Student: An arginine juts from a helix in the site we are considering, on the rpiR-type helix-turn-helix domain of MurR, a transcriptional regulator from Escherichia coli O157:H7. What does a binder need around it?

The target sequence is: MLYLTKIRNAESEFTENEQKIADFLRANVSELKSVSSRKMAKQLGISQSSIVKFAQKLGAQGFTELRMALIGEYSAS

The starting minibinder, 86 residues long, is: PVSDAEAIEYGLNTAESQEDYADFVRTDMRYLARWRFRGLPRRERAPLLEAIDALLAELEATGPDDEARRRELAAEITRILAAHER

Predicted structure:
């Protein structure tokens, strides 16, 4: 199952911080190759661990896997 | 899917600053190890996390510029993680 589909399916149950992460990932596709969990956390005003845990909640090992997978999903669409 | 080795290499190699490098080691890699061992009993998990955390501390102290030592430490961490990768 695509990570974009997993996000859509779980979105009604996201916390405020999880929603910020999801919104950022969809709005900032061109930055996915370069954005670190640290920079994203600073931009969103949330903890870096929240971003890593968000990725793990979706079944990724961490933000690096989620980021690389999303790049592929957007490229294929 | 992305292997643990690929995710670690990508994160360490794409860090844009000393702060990004240190934070990736302290957070992203630390939580990766905890994720990988999440299904192990505490008695098995604890010594693995202790070994990983010691290597992570050394990796952070090494910094991004000593590429040979950095890669050696990352490879040892990856070897430990790979035994539980599924």
């Amino acid at each position: 199952m695509l990570y974009l589909t997993k996000i859509r399916n779980a979105e009604s149950e996201f916390t405020e911080n999880e929603q910020k992460i999801a919104d950022f990932l969809r709005a900032n596709v061109s930055e996915l190759k370069s954005v670190s969990s640290r920079k994203m956390a600073k931009q969103l005003g949330i903890s870096q661990s929240s971003i890593v845990k968000f990725a793990q909640k979706l079944g990724a090992q961490g933000f690096t896997e989620l980021r690389m997978a999303l790049i592929g999903e957007y490229s294929a669409s | 899917p992305v292997s643990d080795a690929e995710a670690i290499e990508y994160g360490l190699n794409t860090a844009e600053s000393q702060e990004d490098y240190a934070d990736f080691v302290r957070t992203d890699m630390r939580y990766l190890a905890r994720w990988r061992f999440r299904g192990l009993p505490r008695r098995e998990r604890a010594p693995l996390l202790e070994a990983i955390d010691a290597l992570l501390a050394e990796l952070e102290a090494t910094g991004p510029d000593d590429e040979a030592r950095r890669r050696e430490l990352a490879a040892e961490i990856t070897r430990i993680l790979a035994a539980h990768e599924r």

Tutor: All structures and binding outcomes here are computed, not measured. That arginine, target Arg38, forms salt bridges with Asp20 and Asp23 on the binder's second helix, which continues past target Gln48, Val52 and Gln61. The binder's first helix lies against target Thr64, Arg67 and Met68.

Student: What does A7K+F24L do to the starting binder?

Tutor: Predicted affinity falls sharply. Binder Ala7, on the first helix, rests against target Thr64, while binder Phe24, on the second, grazes target Gln48 and Thr64. The variant has no reliable placement, and the effects of the two changes cannot be separated here.

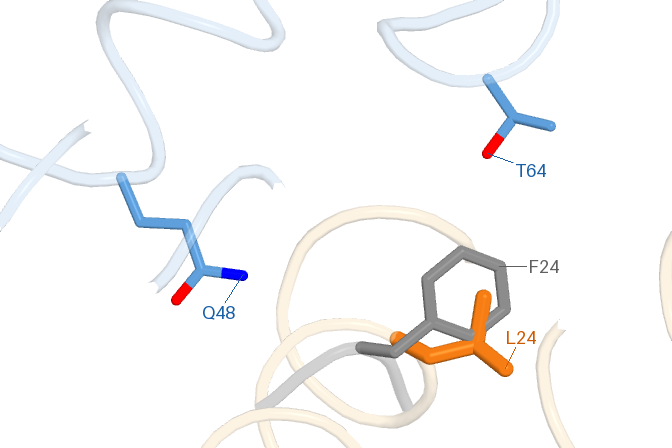
F24L is overlaid on the earlier pose, with the old side chain gray, the new one orange, and target Gln48 and Thr64 blue. Only one of the repeated predictions is pictured each time, with dashes for its possible hydrogen bonds; the text follows the consensus of the predictions, so the two can differ.

Student: And F24I alone?

Tutor: It also comes out far behind in the prediction, with no dependable pose. The ring's faint target contacts don't explain that; perhaps it supports the binder's own fold.

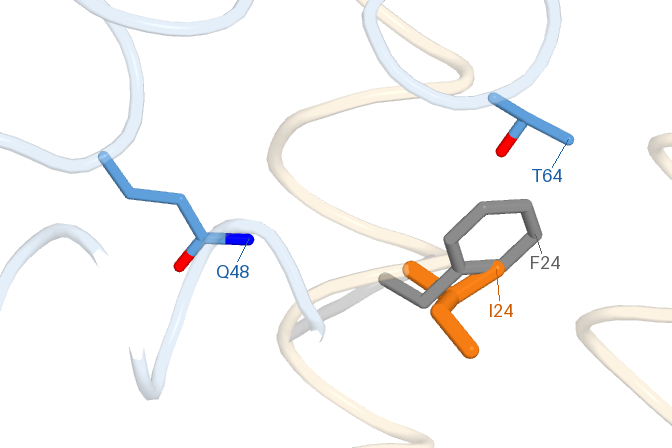
F24I is overlaid on the earlier pose beside target Gln48 and Thr64.

Student: What about A7I?

Tutor: Predicted binding is essentially unchanged. Isoleucine reaches beyond target Thr64 to Gln61 and Glu65, but gains elsewhere come with losses, including binder Asp23's salt bridge to target Arg38. The starting design remains the running best.

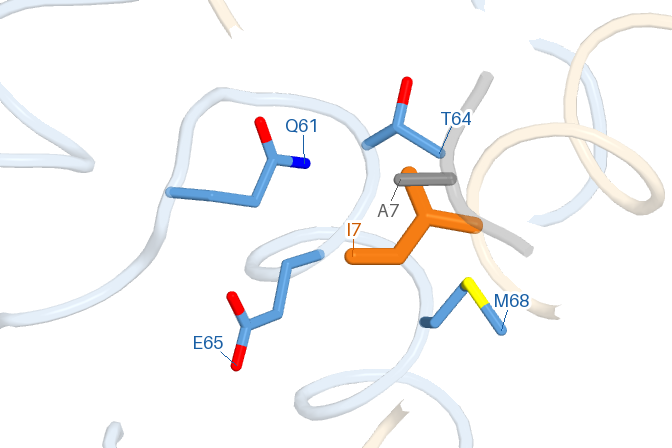
A7I is shown with target Gln61, Thr64, Glu65 and Met68.

Student: How does A7I+L32F fare?

Tutor: It is predicted to bind more tightly and becomes the running best. Binder Ile7 lies against target Thr64 and Glu65. On the second helix, Phe32 touches target Gln61 as leucine did, and binder Arg86 now joins it. Since A7I alone is neutral, the broader aromatic surface probably helps, by itself or together with isoleucine.

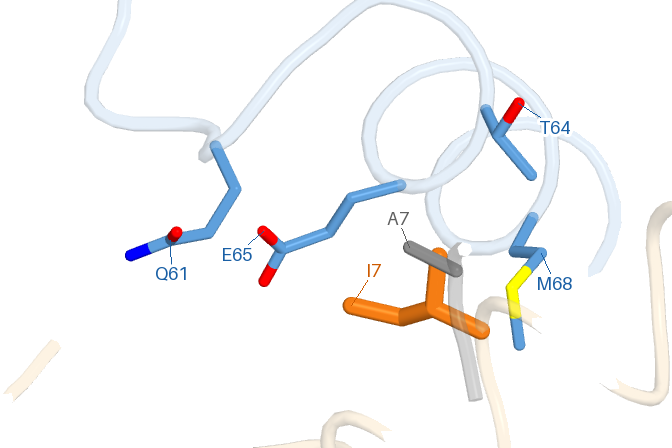
A7I appears among target Gln61, Thr64, Glu65 and Met68.

Student: From there, what does R36F+R86F do?

Tutor: The calculation strongly disfavors it. Binder Arg36, on the second helix, hydrogen-bonds to target Gln61, and the binder's terminal Arg86 forms a salt bridge with target Glu65. Phenylalanine can make neither bond, which may be why no convincing complex emerges, though neither change can be singled out.

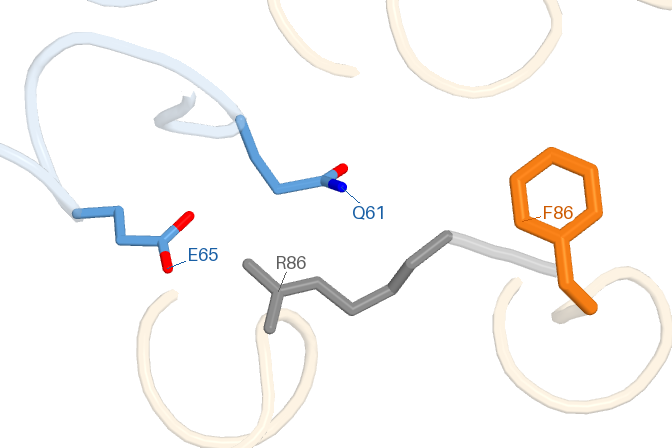
R86F is superimposed on the earlier pose near target Gln61 and Glu65.

Student: What happens with D28N?

Tutor: The modelled interaction gets much weaker. Binder Asp28, midway along the second helix, hydrogen-bonds to target Ser37 and Thr64; with asparagine, the binder's placement is uncertain. The two side chains are similar in size, so the charge or the second acceptor oxygen seems to matter.

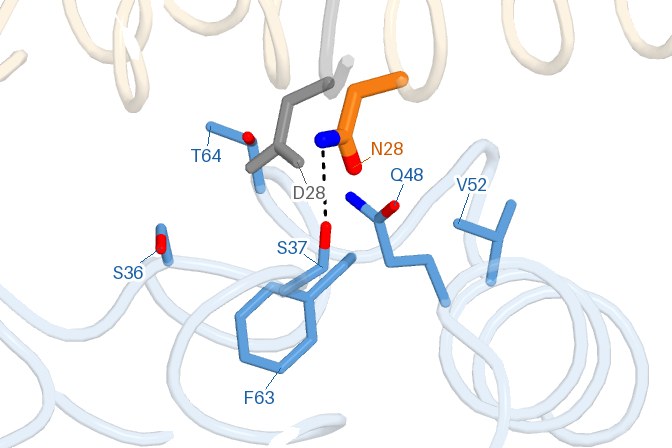
D28N is shown with target Ser37, Gln48, Phe63 and Thr64.

Student: And E16Q+D28T?

Tutor: Predicted affinity drops steeply, and no trustworthy pose remains. Binder Glu16, in the loop between the first two helices, had rested against target Ser34. Threonine may be too short to replace binder Asp28's bonds, but both changes remove a negative charge, and either could contribute.

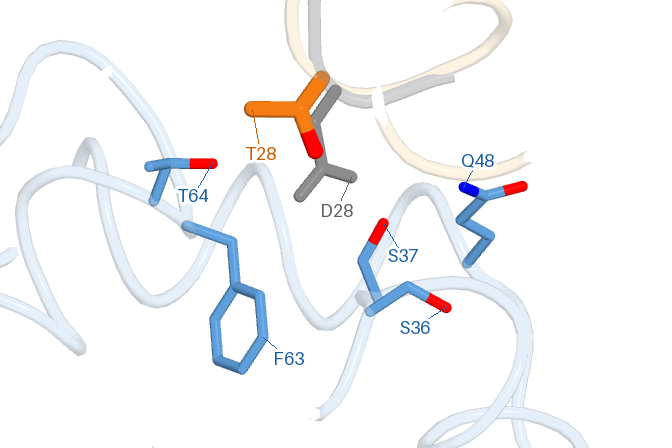
D28T is overlaid on the earlier pose near target Ser37, Gln48 and Thr64.

Student: What does D23E do?

Tutor: This design is predicted to bind far more weakly. Binder Asp23 both lies against target Arg38 and pairs with its charge, whereas the variant cannot be placed reliably. Glutamate keeps the charge, so its extra length is the likely problem.

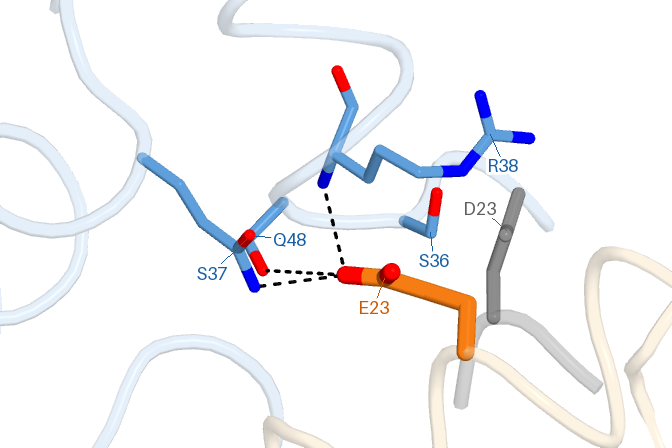
D23E appears beside target Ser36, Ser37, Arg38 and Gln48.

Student: How about D28A?

Tutor: It lands far behind the running best in the prediction, without a settled pose. A methyl group cannot hydrogen-bond to target Ser37 or Thr64, which plausibly explains the loss.

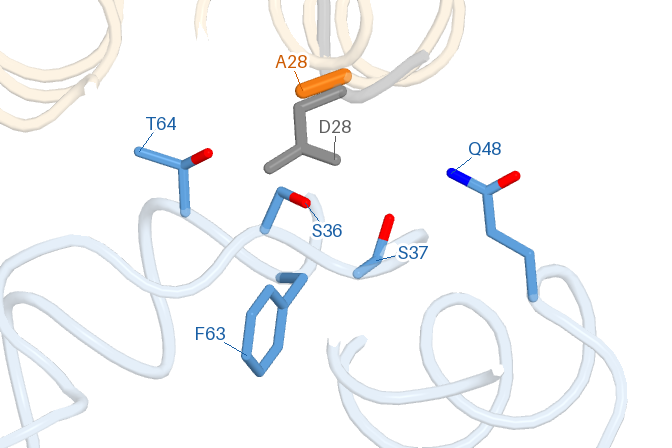
D28A is superimposed on the earlier pose near target Ser37, Phe63 and Thr64.

Student: And D28H?

Tutor: Histidine is heavily disfavored by the calculation too, and its contacts are uncertain. It can form hydrogen bonds, but a bulky, mostly neutral ring apparently cannot stand in for a carboxylate at those target hydroxyls.

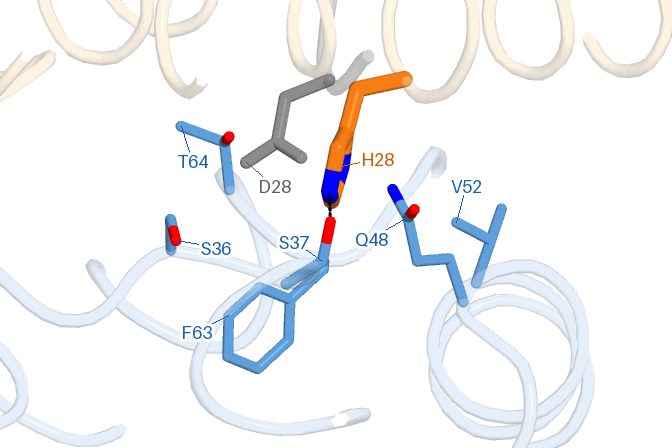
D28H is shown among target Ser37, Gln48, Val52 and Thr64.

Student: What comes of R36H?

Tutor: Predicted affinity falls a long way. Arginine's hydrogen bond to target Gln61 gives way to a glancing touch, probably because histidine lacks the reach. Binder Asp4 gains a bond to the same glutamine, but that does not compensate.

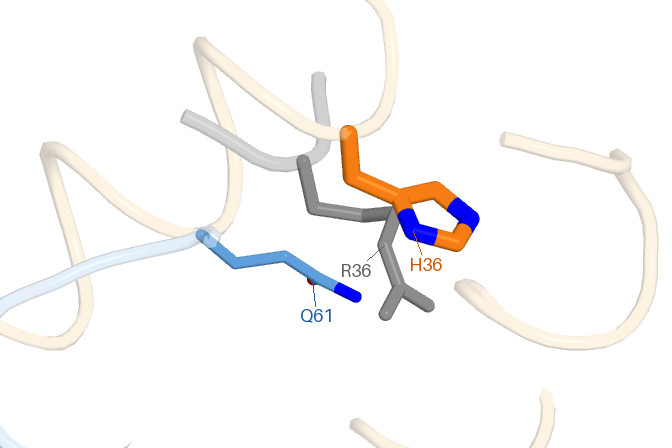
R36H appears beside target Gln61.

Student: What about T27F?

Tutor: The modelled interaction gets stronger, and this change joins the running best. Binder Thr27, on the second helix, touches and hydrogen-bonds to target Gln48. Phenylalanine gives up that bond but spreads over target Gln48, Ser49 and Val52, while binder Asp23 picks up a bond to the glutamine. Covering the nonpolar valine likely helps.

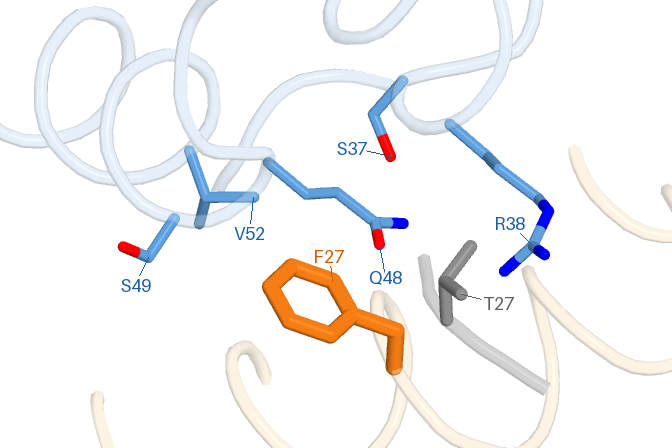
T27F is shown with target Gln48, Ser49 and Val52.

Student: On that design, what does D28R do?

Tutor: It is predicted to bind much more weakly, with no credible placement. Binder Asp28 holds a hydrogen bond to target Ser37 at this stage, and a long, positive donor is presumably a poor substitute for that acceptor.

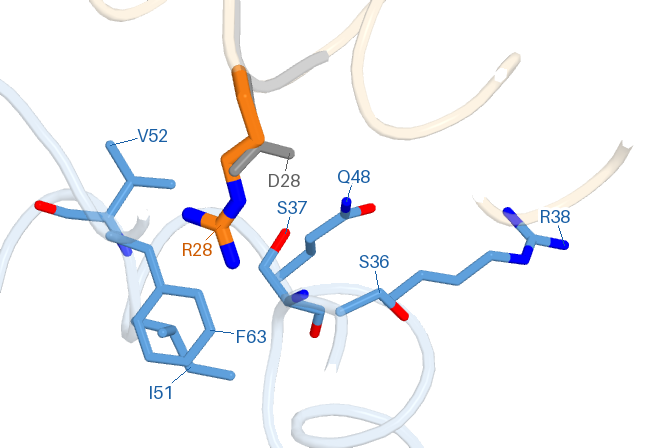
D28R is overlaid on the earlier pose near target Ser37, Arg38, Gln48 and Val52.

Student: How does W35T fare?

Tutor: The prediction puts it far behind. Binder Trp35, late in the second helix, covers target Gln56 and Gln61. Threonine hydrogen-bonds to Gln56 but loses that packing, and binder Val2, Ile7 and Tyr31 also shed contacts. Broad coverage seems worth more here than the new bond.

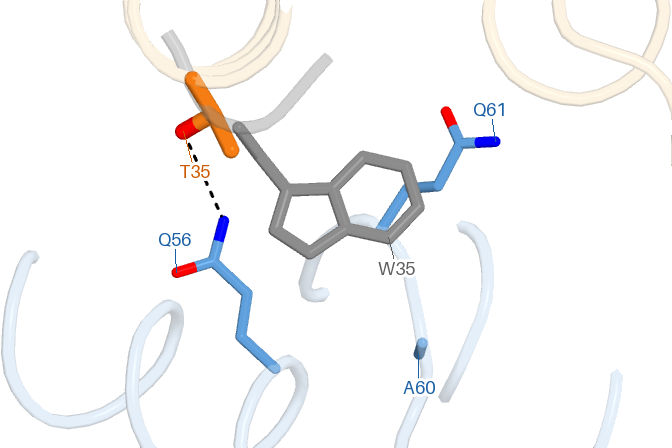
W35T appears with target Gln56, Ala60 and Gln61.

Student: And Y10R?

Tutor: Predicted affinity plunges, leaving no reliable pose. Binder Tyr10, on the first helix, hydrogen-bonds to the backbone of target Lys33 and nestles against Thr64, Arg67 and Met68. Arginine removes the ring and may be repelled by target Lys33 and Arg67.

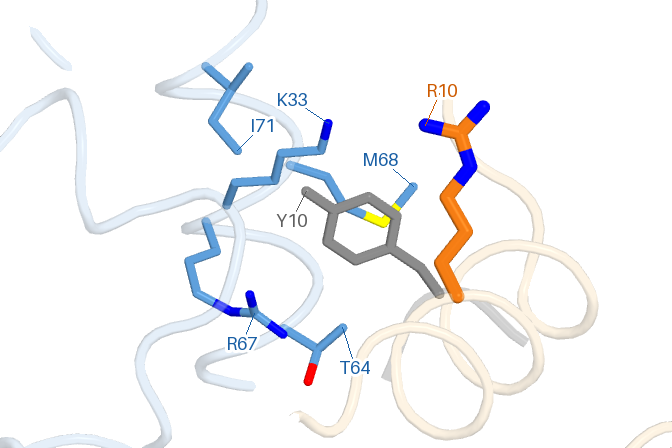
Y10R is superimposed on the earlier pose among target Lys33, Thr64, Arg67 and Met68.

Student: What happens with F27W?

Tutor: The modelled interaction becomes far weaker. Tryptophan keeps the contact with target Gln48 but loses Ser49 and Val52, suggesting that the larger ring cannot settle where phenylalanine does.

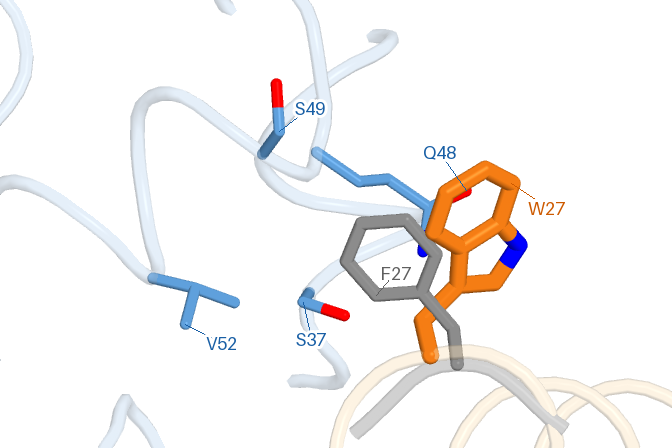
F27W is shown beside target Ser37, Gln48, Ser49 and Val52.

Student: What about T14K?

Tutor: It is strongly disfavored by the calculation. Binder Thr14, on the first helix, hydrogen-bonds to target Arg67, whereas lysine finds no lasting partner. Positively charged lysine cannot accept that bond and probably repels the arginine.

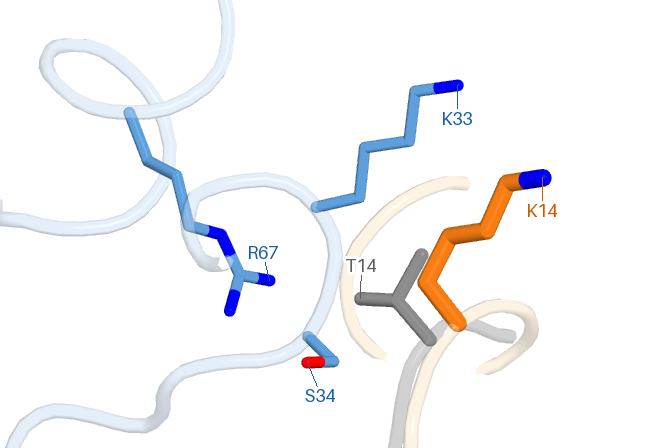
T14K appears near target Lys33, Ser34 and Arg67.

Student: And D28E?

Tutor: Predicted affinity rises, giving a new running best. Binder Asp28 bonds only to target Ser37 in the preceding best design, while glutamate reaches Thr64 as well. It alone among the replacements tried keeps the carboxylate, and its added length probably helps span the two hydroxyls. Binder Arg36 and Arg86 also regain contact with target Gln61.

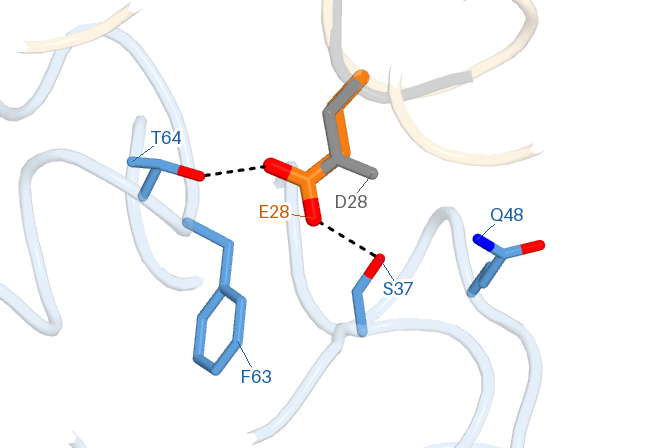
D28E is shown with target Ser37, Gln48, Phe63 and Thr64.

Student: Which design is best overall?

Tutor: The one carrying A7I+T27F+D28E+L32F, which is predicted to bind far more tightly than the start and has a confidently modelled interface.

Its sequence is: PVSDAEIIEYGLNTAESQEDYADFVRFEMRYFARWRFRGLPRRERAPLLEAIDALLAELEATGPDDEARRRELAAEITRILAAHER

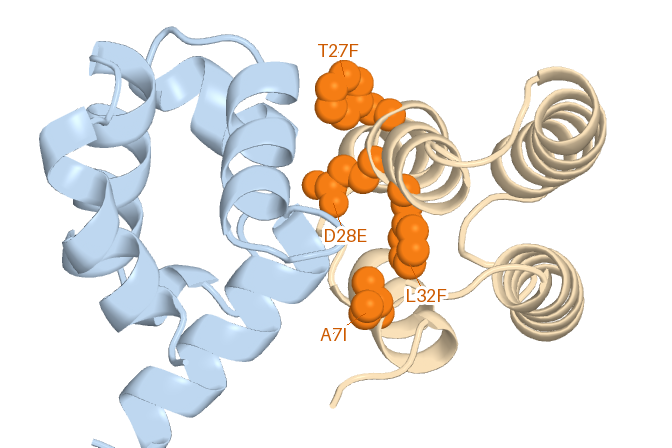
The final complex shows the target in pale blue and the binder in pale orange, with side chains that differ from the start as orange spheres.

Student: So what does this target want from a binder?

Tutor: The predictions favor acids of particular lengths: glutamate at binder position 28 for target Ser37 and Thr64, but aspartate at 23 beside target Arg38. Binder Glu16 and Asp20 add salt bridges to the target's Arg38 and Lys39 patch, though neither is changed alone.

They also favor aromatic coverage: binder Tyr10 against target Arg67 and Met68, binder Phe27 over target Val52, and binder Trp35 across target Gln56 and Gln61, with binder Ile7 and Phe32 favored as a pair. Binder Thr14 and Arg36 supply hydrogen bonds worth keeping, and Phe24 seems to matter despite little target contact.

The calculations argue against neutral or positive residues at binder position 28, positive charges facing target Arg67, a larger ring at binder position 27, and smaller side chains at 35 or 36.